The target is a putative Se/S carrier protein-like domain-containing protein from Syntrophomonas, possibly just one domain of it. The binder is a 123-residue nanobody.

Target sequence: MSNELLRSNNYALLTFASTSHALKAEKLLKSRQADFLVIPTLREISTSCGLSIKIAPANLLDYYNYLSGNKVLIEGTYQVAKEGKKNRVEQIQV

Starting nanobody: QVQLQESGGGLVQAGGSLRVSCAASGRILFIYVMAWFRQAPGKEREFLAAMDAGGTTNYGDSVRGRFTISRDYAKNSVDLQLDGLRPEDTAVYYCAALVAYVKGKKRTTKIYWGQGTQVTVSS

Here is the predicted structure of the unmutated complex.
């Protein structure tokens, strides 16, 4: 599952208000054995924290609900499609 | 803009089955994911199932094997078949969706929530 997510051209990305919130999100997702990757925040995204969480779109609503319910401050949520050498990034309104 | 409307809730005896449905309406360009959650009084909202546009599904641990999600892409709807119901399945069942739509002349993607449908399972 992590290998498929690593290679995915279509994914969701969560950004965080701080490094502390990104690390809290990582810990919470690990604790439920979620399928995610921590990656540097894409250059196309203006952010307060350089760490982001990459997830499959099918898991977005589940993981967003879980993290928000556990008081993680998610700064932004994005749909990303890799098109050749470029990323198409669209912010999701929550 | 976009509305989600759940239906199909009701009262059912333990061991029974029920089908809840959710229809998305409005100016919809694309629905990336449709999902079901539930919330019982005094408990946190619980993820049950999701299906993305490609048909990939995910299930919450508590309902795996008992609940089945299906989508009708042409009708922008999602169903959850609830089998083997128990009194602890009593909750309000909520539909959620990740939807792309047009707001004015701008494309927007947003998470929408329905108002919920009550499922009550008697012992």
């Amino acid at each position: 599952m992590s290998n498929e997510l690593l290679r995915s051209n279509n994914y969701a990305l969560l950004t965080f208000a701080s490094t502390s919130h990104a690390l809290k999100a990582e810990k919470l997702l690990k604790s439920r054995q979620a399928d995610f990757l921590v990656i540097p925040t894409l250059r196309e995204i203006s952010t307060s924290c350089g760490l982001s969480i990459k997830i499959a779109p099918a898991n977005l609503l589940d993981y967003y609900n879980y993290l928000s319910g556990n008081k993680v401050l998610i700064e932004g949520t994005y749909q990303v499609a890799k098109e050749g050498k470029k990323n198409r990034v669209e912010q999701i309104q929550v | 803009q976009v509305q989600l409307q759940e239906s199909g809730g009701g009262l059912v005896q333990a061991g029974g089955s029920l089908r809840v449905s959710c229809a998305a309406s409005g100016r919809i360009l694309f629905i990336y994911v449709m999902a079901w959650f539930r919330q019982a009084p005094g408990k946190e909202r619980e993820f049950l199932a999701a299906m993305d546009a490609g048909g990939t599904t995910n299930y919450g641990d508590s309902v795996r094997g008992r609940f089945t999600i299906s989508r009708d892409y042409a009708k922008n709807s999602v169903d959850l078949q609830l089998d083997g119901l128990r009194p602890e399945d009593t909750a309000v069942y909520y539909c959620a969706a990740l939807v792309a739509y047009v707001k004015g002349k701008k494309r927007t993607t947003k998470i929408y929530w329905g108002q919920g449908t009550q499922v009550t399972v008697s012992s």

The site on the target combines a helical stretch from P57 to N65, strand residues including Q79 and E90, and the tail I92, Q93 and V94. Numbering is sequential along each chain and follows no antibody scheme. All structures and effects on binding described here are computed predictions, not laboratory measurements.

## Trial 1

Q: Binder N58, in CDR2, hydrogen-bonds to target N59. Is N58D favourable or unfavourable for binding?

A: Strongly unfavourable, in the prediction. No reliable bound arrangement emerges. Aspartate keeps the shape but cannot donate a side-chain hydrogen bond, and its charge may be repelled by nearby target D62.

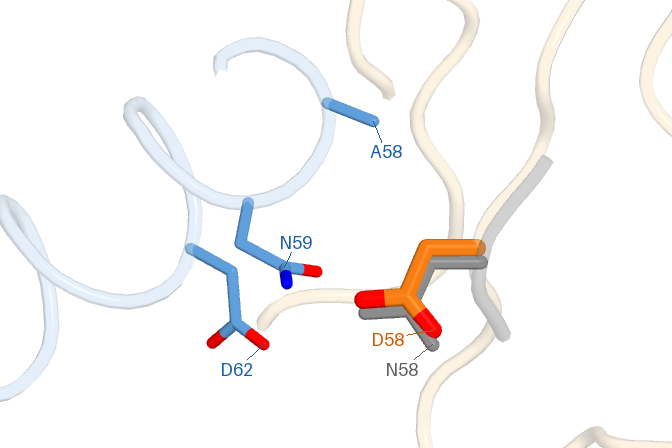
N58D overlaid on the earlier pose, with the old side chain gray, the new one orange, and target A58, N59 and D62 blue. Here and below, any dashes link polar atoms that lie close in one sampled model; the discussion ignores those that don't recur across predictions.

## Trial 2

Q: Binder N58 bonds to target N59, while A97 in CDR3 grazes target L61. If we make N58D/A97V, do we lose affinity?

A: Yes, predicted affinity falls sharply, and the nanobody cannot be placed with confidence. N58D does that much alone, so little can be learned about A97V.

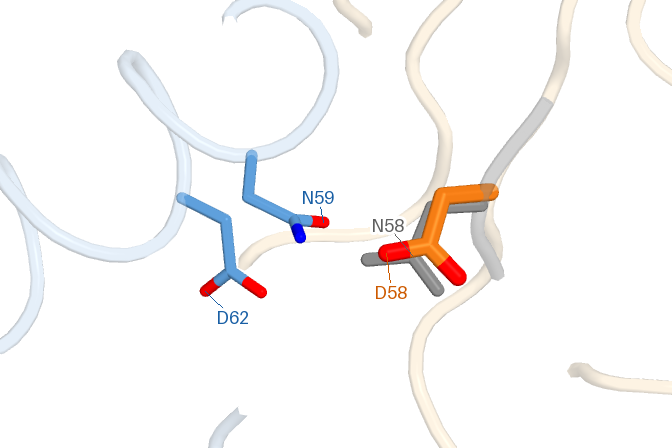
N58D overlaid on the earlier pose, beside target N59 and D62.

## Trial 3

Q: Binder Y32 in CDR1 rests on target Q79, N58 bonds to target N59, and L98 in CDR3 contacts target L60 and I92. Would Y32K/N58K/L98F help or hurt the interaction?

A: Hurt, badly, according to the model. No dependable complex is available to explain why, and any of the three mutations could be responsible.

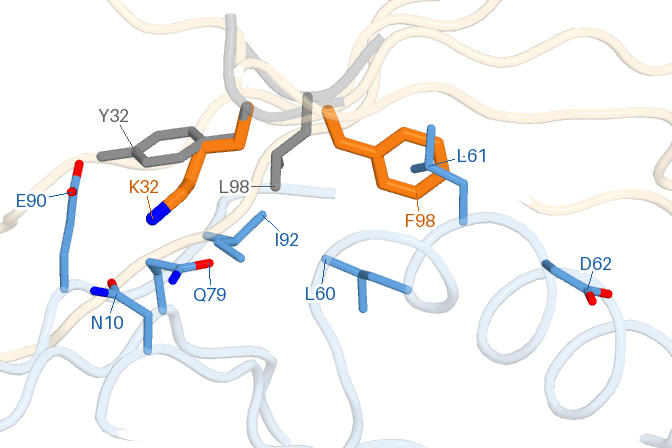
L98F and Y32K on the earlier pose, near target L60, L61, Q79 and I92.

## Trial 4

Q: Binder V33 in CDR1 lies against target P57 and L61, and binder A97 just reaches the latter. Does V33I/A97I leave the target bound more firmly than the running best does?

A: No, far less firmly in the prediction, with the placement uncertain. Two enlarged side chains may crowd target L61. The starting design remains the running best.

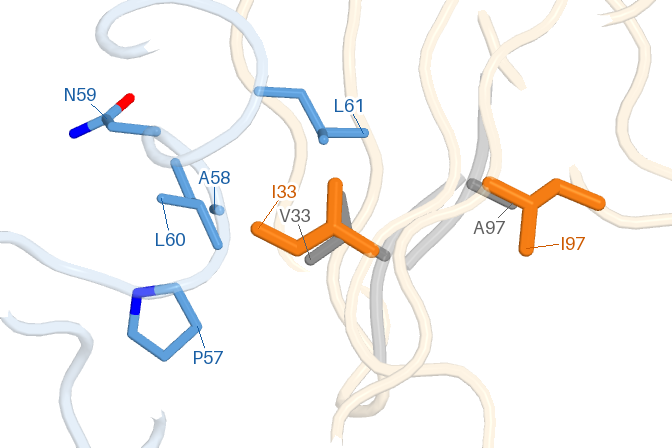
V33I/A97I on the earlier pose, facing target P57 through L61.

## Trial 5

Q: Binder Y32 contacts target Q79. I111, in CDR3, touches target L61 and V94 and shares a backbone hydrogen bond with target Q93. Is Y32P/I111V favourable or unfavourable?

A: Favourable, as modelled, and both mutations carry forward. V111 keeps the same contacts with a smaller side chain, while P32 has no steady partner. Elsewhere, binder N58 settles against target N59, R107 approaches the like-charged target R88, and binder V33 and A35 ease away from target L61. The interface may be reseating, but neither mutation can be credited alone.

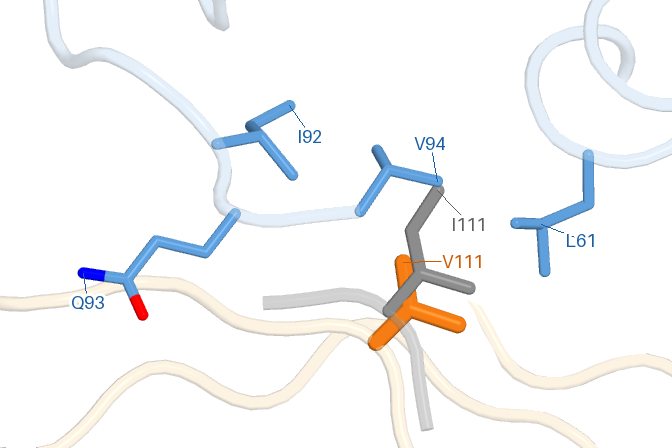
I111V beside target L61, I92, Q93 and V94.

## Trial 6

Q: Binder P32 has no lasting contact with the target. If we make P32L, do we lose affinity?

A: Yes, computed affinity falls, even though leucine reaches target Q79. Proline restricts the backbone, and in this background its influence on CDR1 may be worth more than the added contact.

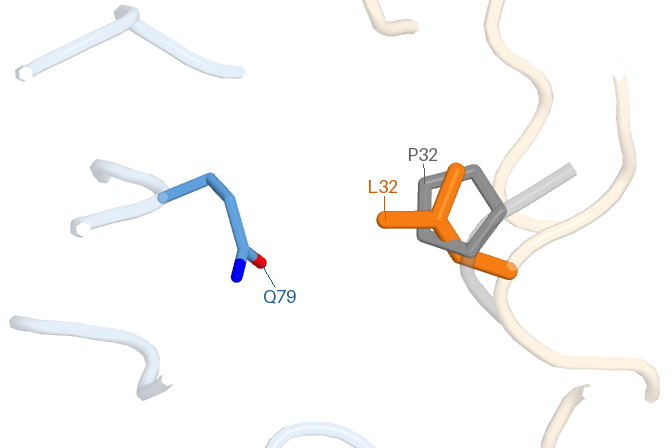
P32L beside target Q79.

## Trial 7

Q: In the binder, V33 touches target P57, A35 grazes target L61, and K110 in CDR3 lies along target Q93. Would V33Y/A35F/K110Q help or hurt?

A: Hurt, by a large predicted margin. Y33 contacts target P57 and A58, F35 contacts target A58 and L61, and Q110 stays on target Q93. Binder F37 shifts from target N65 to D62, and binder A50 meets target A58, while binder D52 and N58 lose their packing on the helix. The two new rings plausibly push the helix out of its seat.

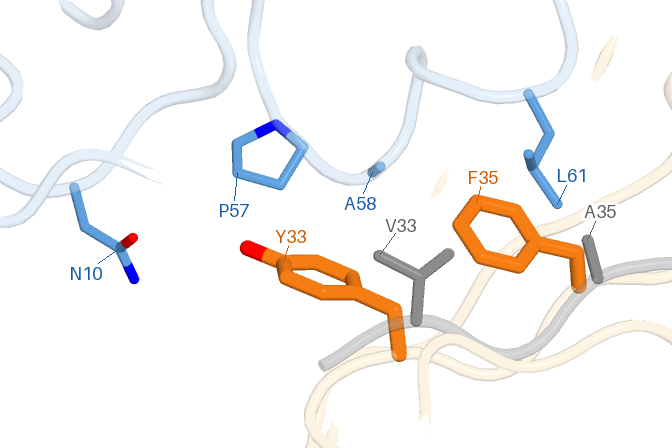
V33Y and A35F near target P57, A58 and L61.

## Trial 8

Q: Binder T109, in CDR3, hydrogen-bonds to target E90, touches target I92 and pairs backbones with target Q93. I'm curious: does T109L hold the target more firmly than the running best does?

A: Yes, more firmly, the model predicts, and T109L joins the running best. Leucine gives up the hydrogen bonds to target E90 but nestles against target Q79, E90 and I92, keeping the backbone pairing. Glutamine and glutamate have nonpolar stems, and covering these alongside an isoleucine probably outweighs polar bonds that must compete with water.

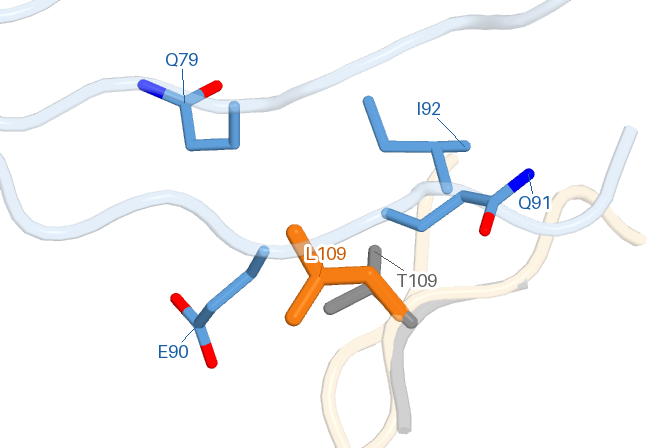
T109L among target Q79, E90, Q91 and I92.

## Trial 9

Q: Binder R107, in CDR3, forms a salt bridge with target E90 near target R88. Binder V111 contacts target L61 and V94 and pairs backbones with target Q93. Is R107K/V111P favourable or unfavourable?

A: Very unfavourable in the prediction, which finds no convincing complex. Proline has no backbone NH and may disrupt the pairing with the target's tail, although a cost from R107K cannot be excluded.

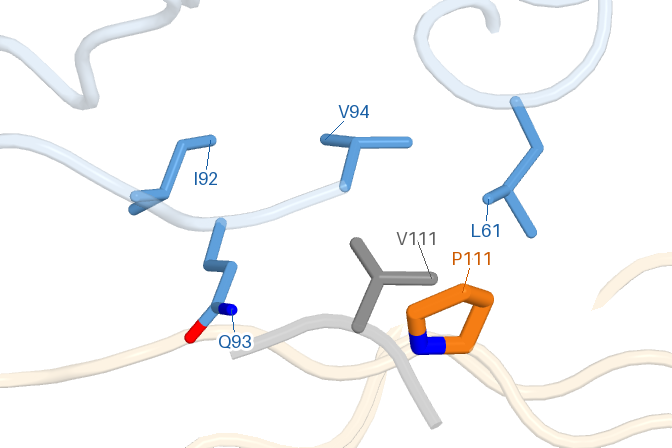
V111P beside target L61, I92, Q93 and V94.

## Trial 10

Q: In the binder, V33 meets target P57, L98 meets target I92, and R107 bridges to target E90. If we make V33G/L98Y/R107W, do we lose affinity?

A: Yes, expected affinity drops steeply, and the binding geometry is unresolved. Removing a small hydrophobic side chain, adding bulk at 98 and giving up the salt bridge could each contribute.

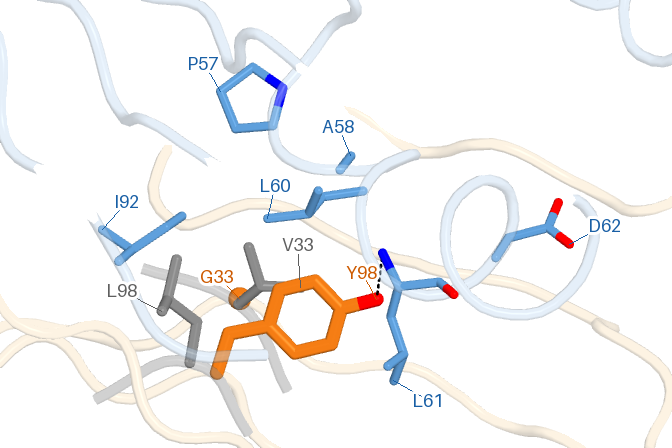
L98Y and V33G near target P57, L60, L61 and I92.

## Trial 11

Q: Binder L109 covers target Q79, E90 and I92, and K110 leans on target Q93. Would L109H/K110Y help or hurt?

A: Hurt, as computed. Both new residues keep the same partners, and the backbone bond to target Q93 survives, so the contacts do not explain the loss. The more polar histidine may suit this patch less well than leucine.

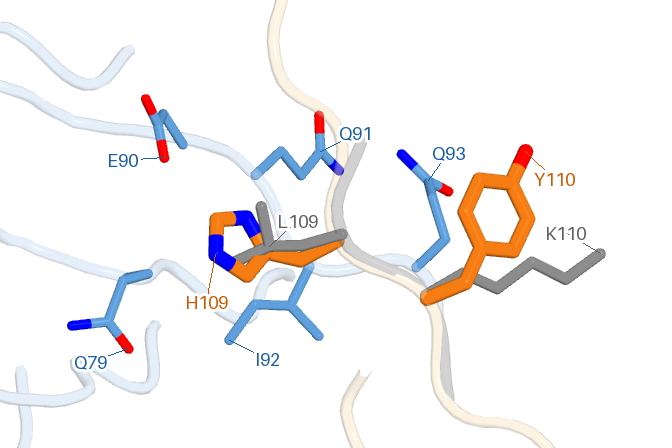
L109H/K110Y against target Q79 and E90 through Q93.

## Trial 12

Q: Binder A53, in CDR2, makes no consistent target contact. Does A53S leave the target bound more firmly than the running best does?

A: No, about as firmly, by prediction. Serine also finds no steady partner, which probably explains why the added hydroxyl matters little. The mutation is not kept.

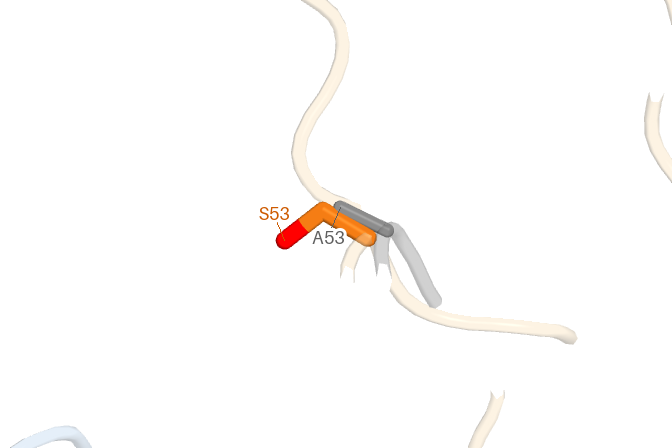
A53S, with no target residue close enough to be drawn.

## Trial 13

Q: Binder L98 sits against target I92. Is L98E favourable or unfavourable for binding?

A: Highly unfavourable, as modelled, with no trustworthy placement of the nanobody. A likely reason is that glutamate would have to shed water to sit among target L60, L61 and I92, which offer nothing to balance its charge.

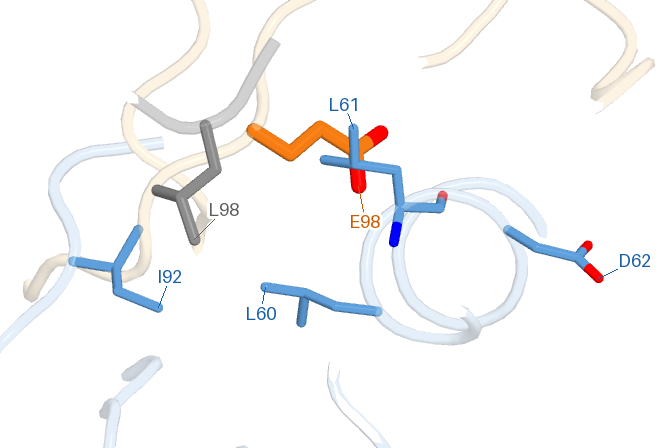
L98E on the earlier pose, near target L60, L61, D62 and I92.

## Trial 14

Q: Binder L109 contacts target Q79, E90 and I92, while K110 contacts target Q93. If we make L109K/K110L, do we lose affinity?

A: Yes, predicted affinity falls a long way. K109 gains a salt bridge to target E90 and keeps target I92 and the backbone bond, but no longer lies against target Q79 or E90. L110 still touches target Q93. An exposed charge pair seems a poor substitute for leucine's fit, though K110L may share the blame.

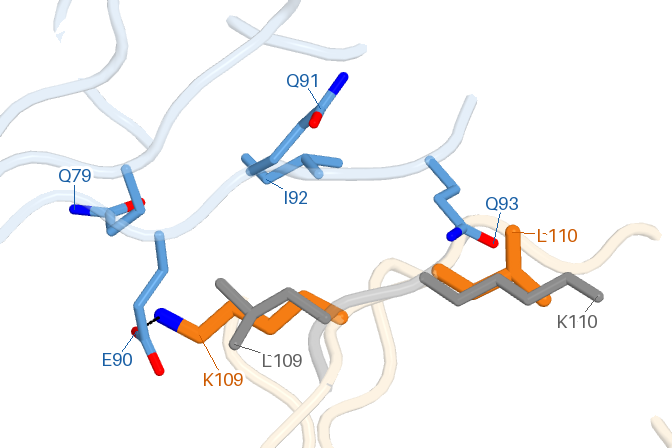
L109K/K110L beside target Q79, E90, I92 and Q93.

## Trial 15

Q: Binder L98 touches target I92, and R107 pairs with target E90 close to target R88. I wonder whether L98V/R107P holds the target more firmly than the running best does?

A: No, about as firmly in the model, and neither mutation is kept. V98 contacts target L61 and I92, while P107 has no stable contact. Binder D52 and N58 gain packing on target P57 and A58 respectively, and binder R45 loses a backbone hydrogen bond to target N65. The salt bridge appears dispensable here, perhaps because repulsion from target R88 disappears with it.

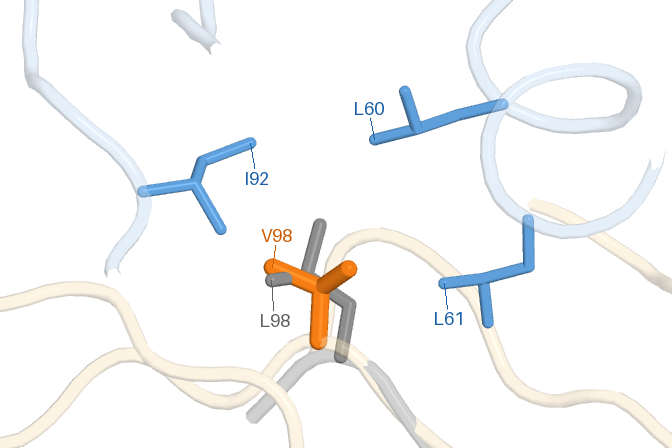
L98V among target L60, L61 and I92.

## Trial 16

Q: In the binder's CDR3, A96 brushes target L61, R107 bridges to target E90, and L109 covers target Q79, E90 and I92. Is A96Q/R107K/L109D favourable or unfavourable?

A: Severely unfavourable, by computation, with no clear bound arrangement. Aspartate would replace a hydrophobic contact with a negative charge near target E90, and glutamine may be too large at 96, but the effects cannot be separated.

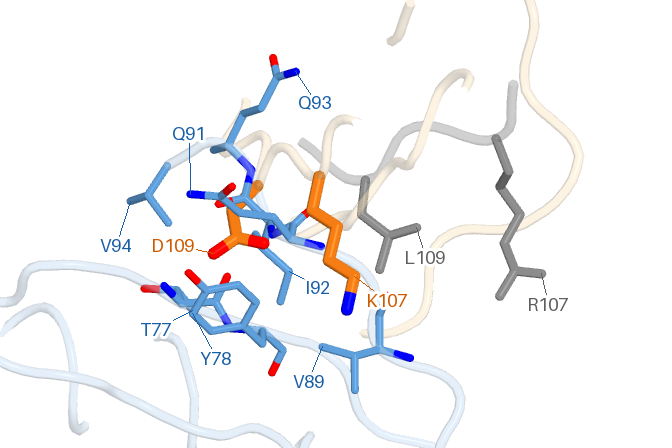
L109D and R107K on the earlier pose, near target V89, Q91, I92 and Q93.

## Trial 17

Q: Binder L98 contacts target I92, while binder P32 and the CDR3 residue Y101 have no steady partners. If we make P32L/L98P/Y101F, do we lose affinity?

A: No, we gain predicted affinity, and all three mutations carry forward. L32 lies on target P57 and Q79, P98 only skims target L60, L61 and I92, and F101 remains without a steady contact. Binder V33 regains target L61 and D52 reaches target P57, while binder L109 leaves target Q79.

Since P32L alone was a predicted loss, context evidently matters. Proline at 98 may reshape CDR3 so that CDR1 fits the helix better, although no variant isolates this.

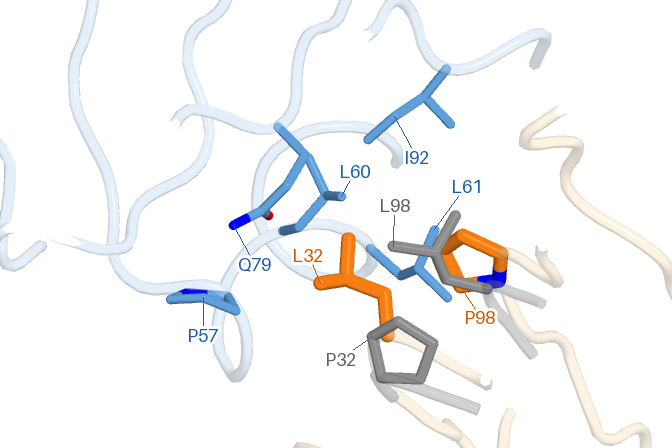
L98P and P32L near target P57, L60, L61, Q79 and I92.

## Trial 18

Q: Binder T56, in CDR2, rests on target A58. Binder A97 lightly touches target L61, as T108 does target E90 and Q93. Would T56W/A97I/T108H help or hurt?

A: Hurt, the prediction says. W56 contacts target E4 in place of A58, and neither I97 nor H108 holds a steady contact. Reaching outside the main site apparently fails to repay the small contacts lost within it.

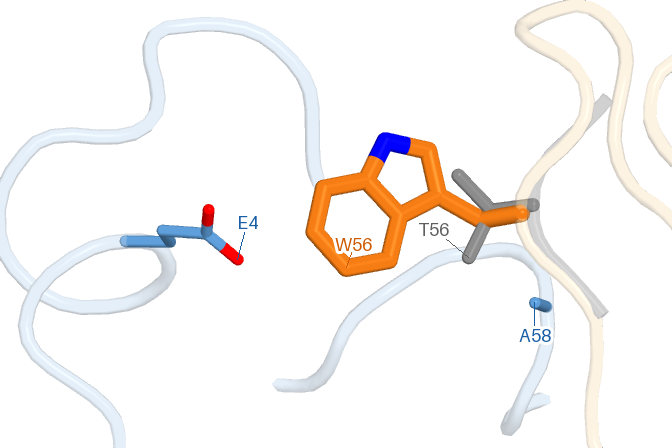
T56W with target E4 and A58.

## Trial 19

Q: Binder L109 lies against target E90 and I92 and pairs backbones with target Q93. Does L109P leave the target bound more firmly than the running best does?

A: No, much less firmly, as modelled. Proline keeps target E90 and the backbone bond but loses target I92. Binder R107 also parts from target E90 and R88, losing its salt bridge. The short, rigid ring probably both removes hydrophobic contact and bends the neighbouring loop.

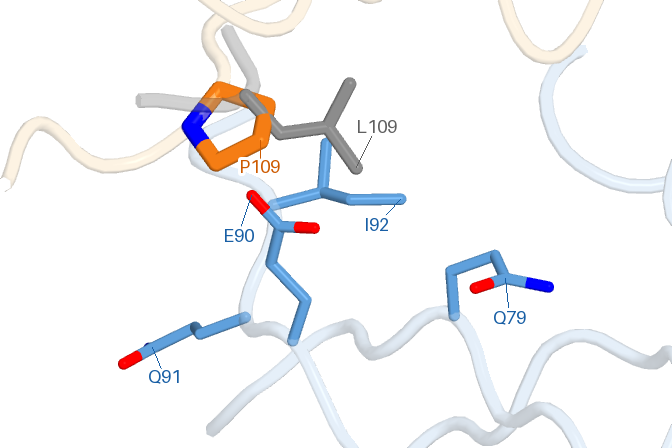
L109P beside target Q79, E90, Q91 and I92.

## The resulting design

The overall best comes from trial 17. It carries Y32L/L98P/Y101F/T109L/I111V relative to the start and is predicted to bind far better, with a confidently modelled interface.

Final sequence: QVQLQESGGGLVQAGGSLRVSCAASGRILFILVMAWFRQAPGKEREFLAAMDAGGTTNYGDSVRGRFTISRDYAKNSVDLQLDGLRPEDTAVYYCAAPVAFVKGKKRTLKVYWGQGTQVTVSS

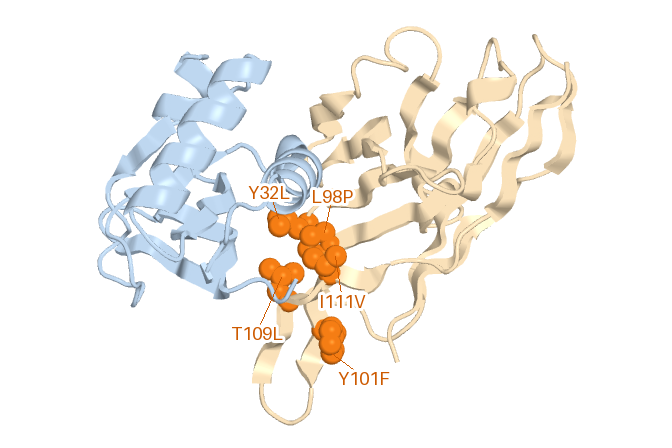
The whole final complex, with the target pale blue, the binder pale orange and side chains that differ from the start as orange spheres.

## What this target wants

The predictions favour a CDR3 that runs along the target's tail, with binder positions 109 and 111 both hydrogen-bonding to the backbone of target Q93. Leucine at 109, against target E90 and I92, is the only improvement traced to a single mutation. Valine suits 111, between target L61 and V94. The salt bridge from binder R107 appears less essential.

At the helix, the predictions favour small binder residues, V33 and A35, around target L61. Framework F37 and F47 pack against the helix, and framework R45 bonds to target N65. Binder D52 and T56 cover target A58, while a neutral asparagine at binder 58 bonds to target N59 and D62. Binder 98 accepts modest nonpolar side chains, with L32 and P98 favoured only as tested together with F101.

The clearest things to avoid are an acid at binder 58 or 98 and proline at 109. Designs with aromatic rings at 33, 35 or 98, histidine or a charge at 109, or proline at 111 are also predicted to bind worse, though each carries other mutations too.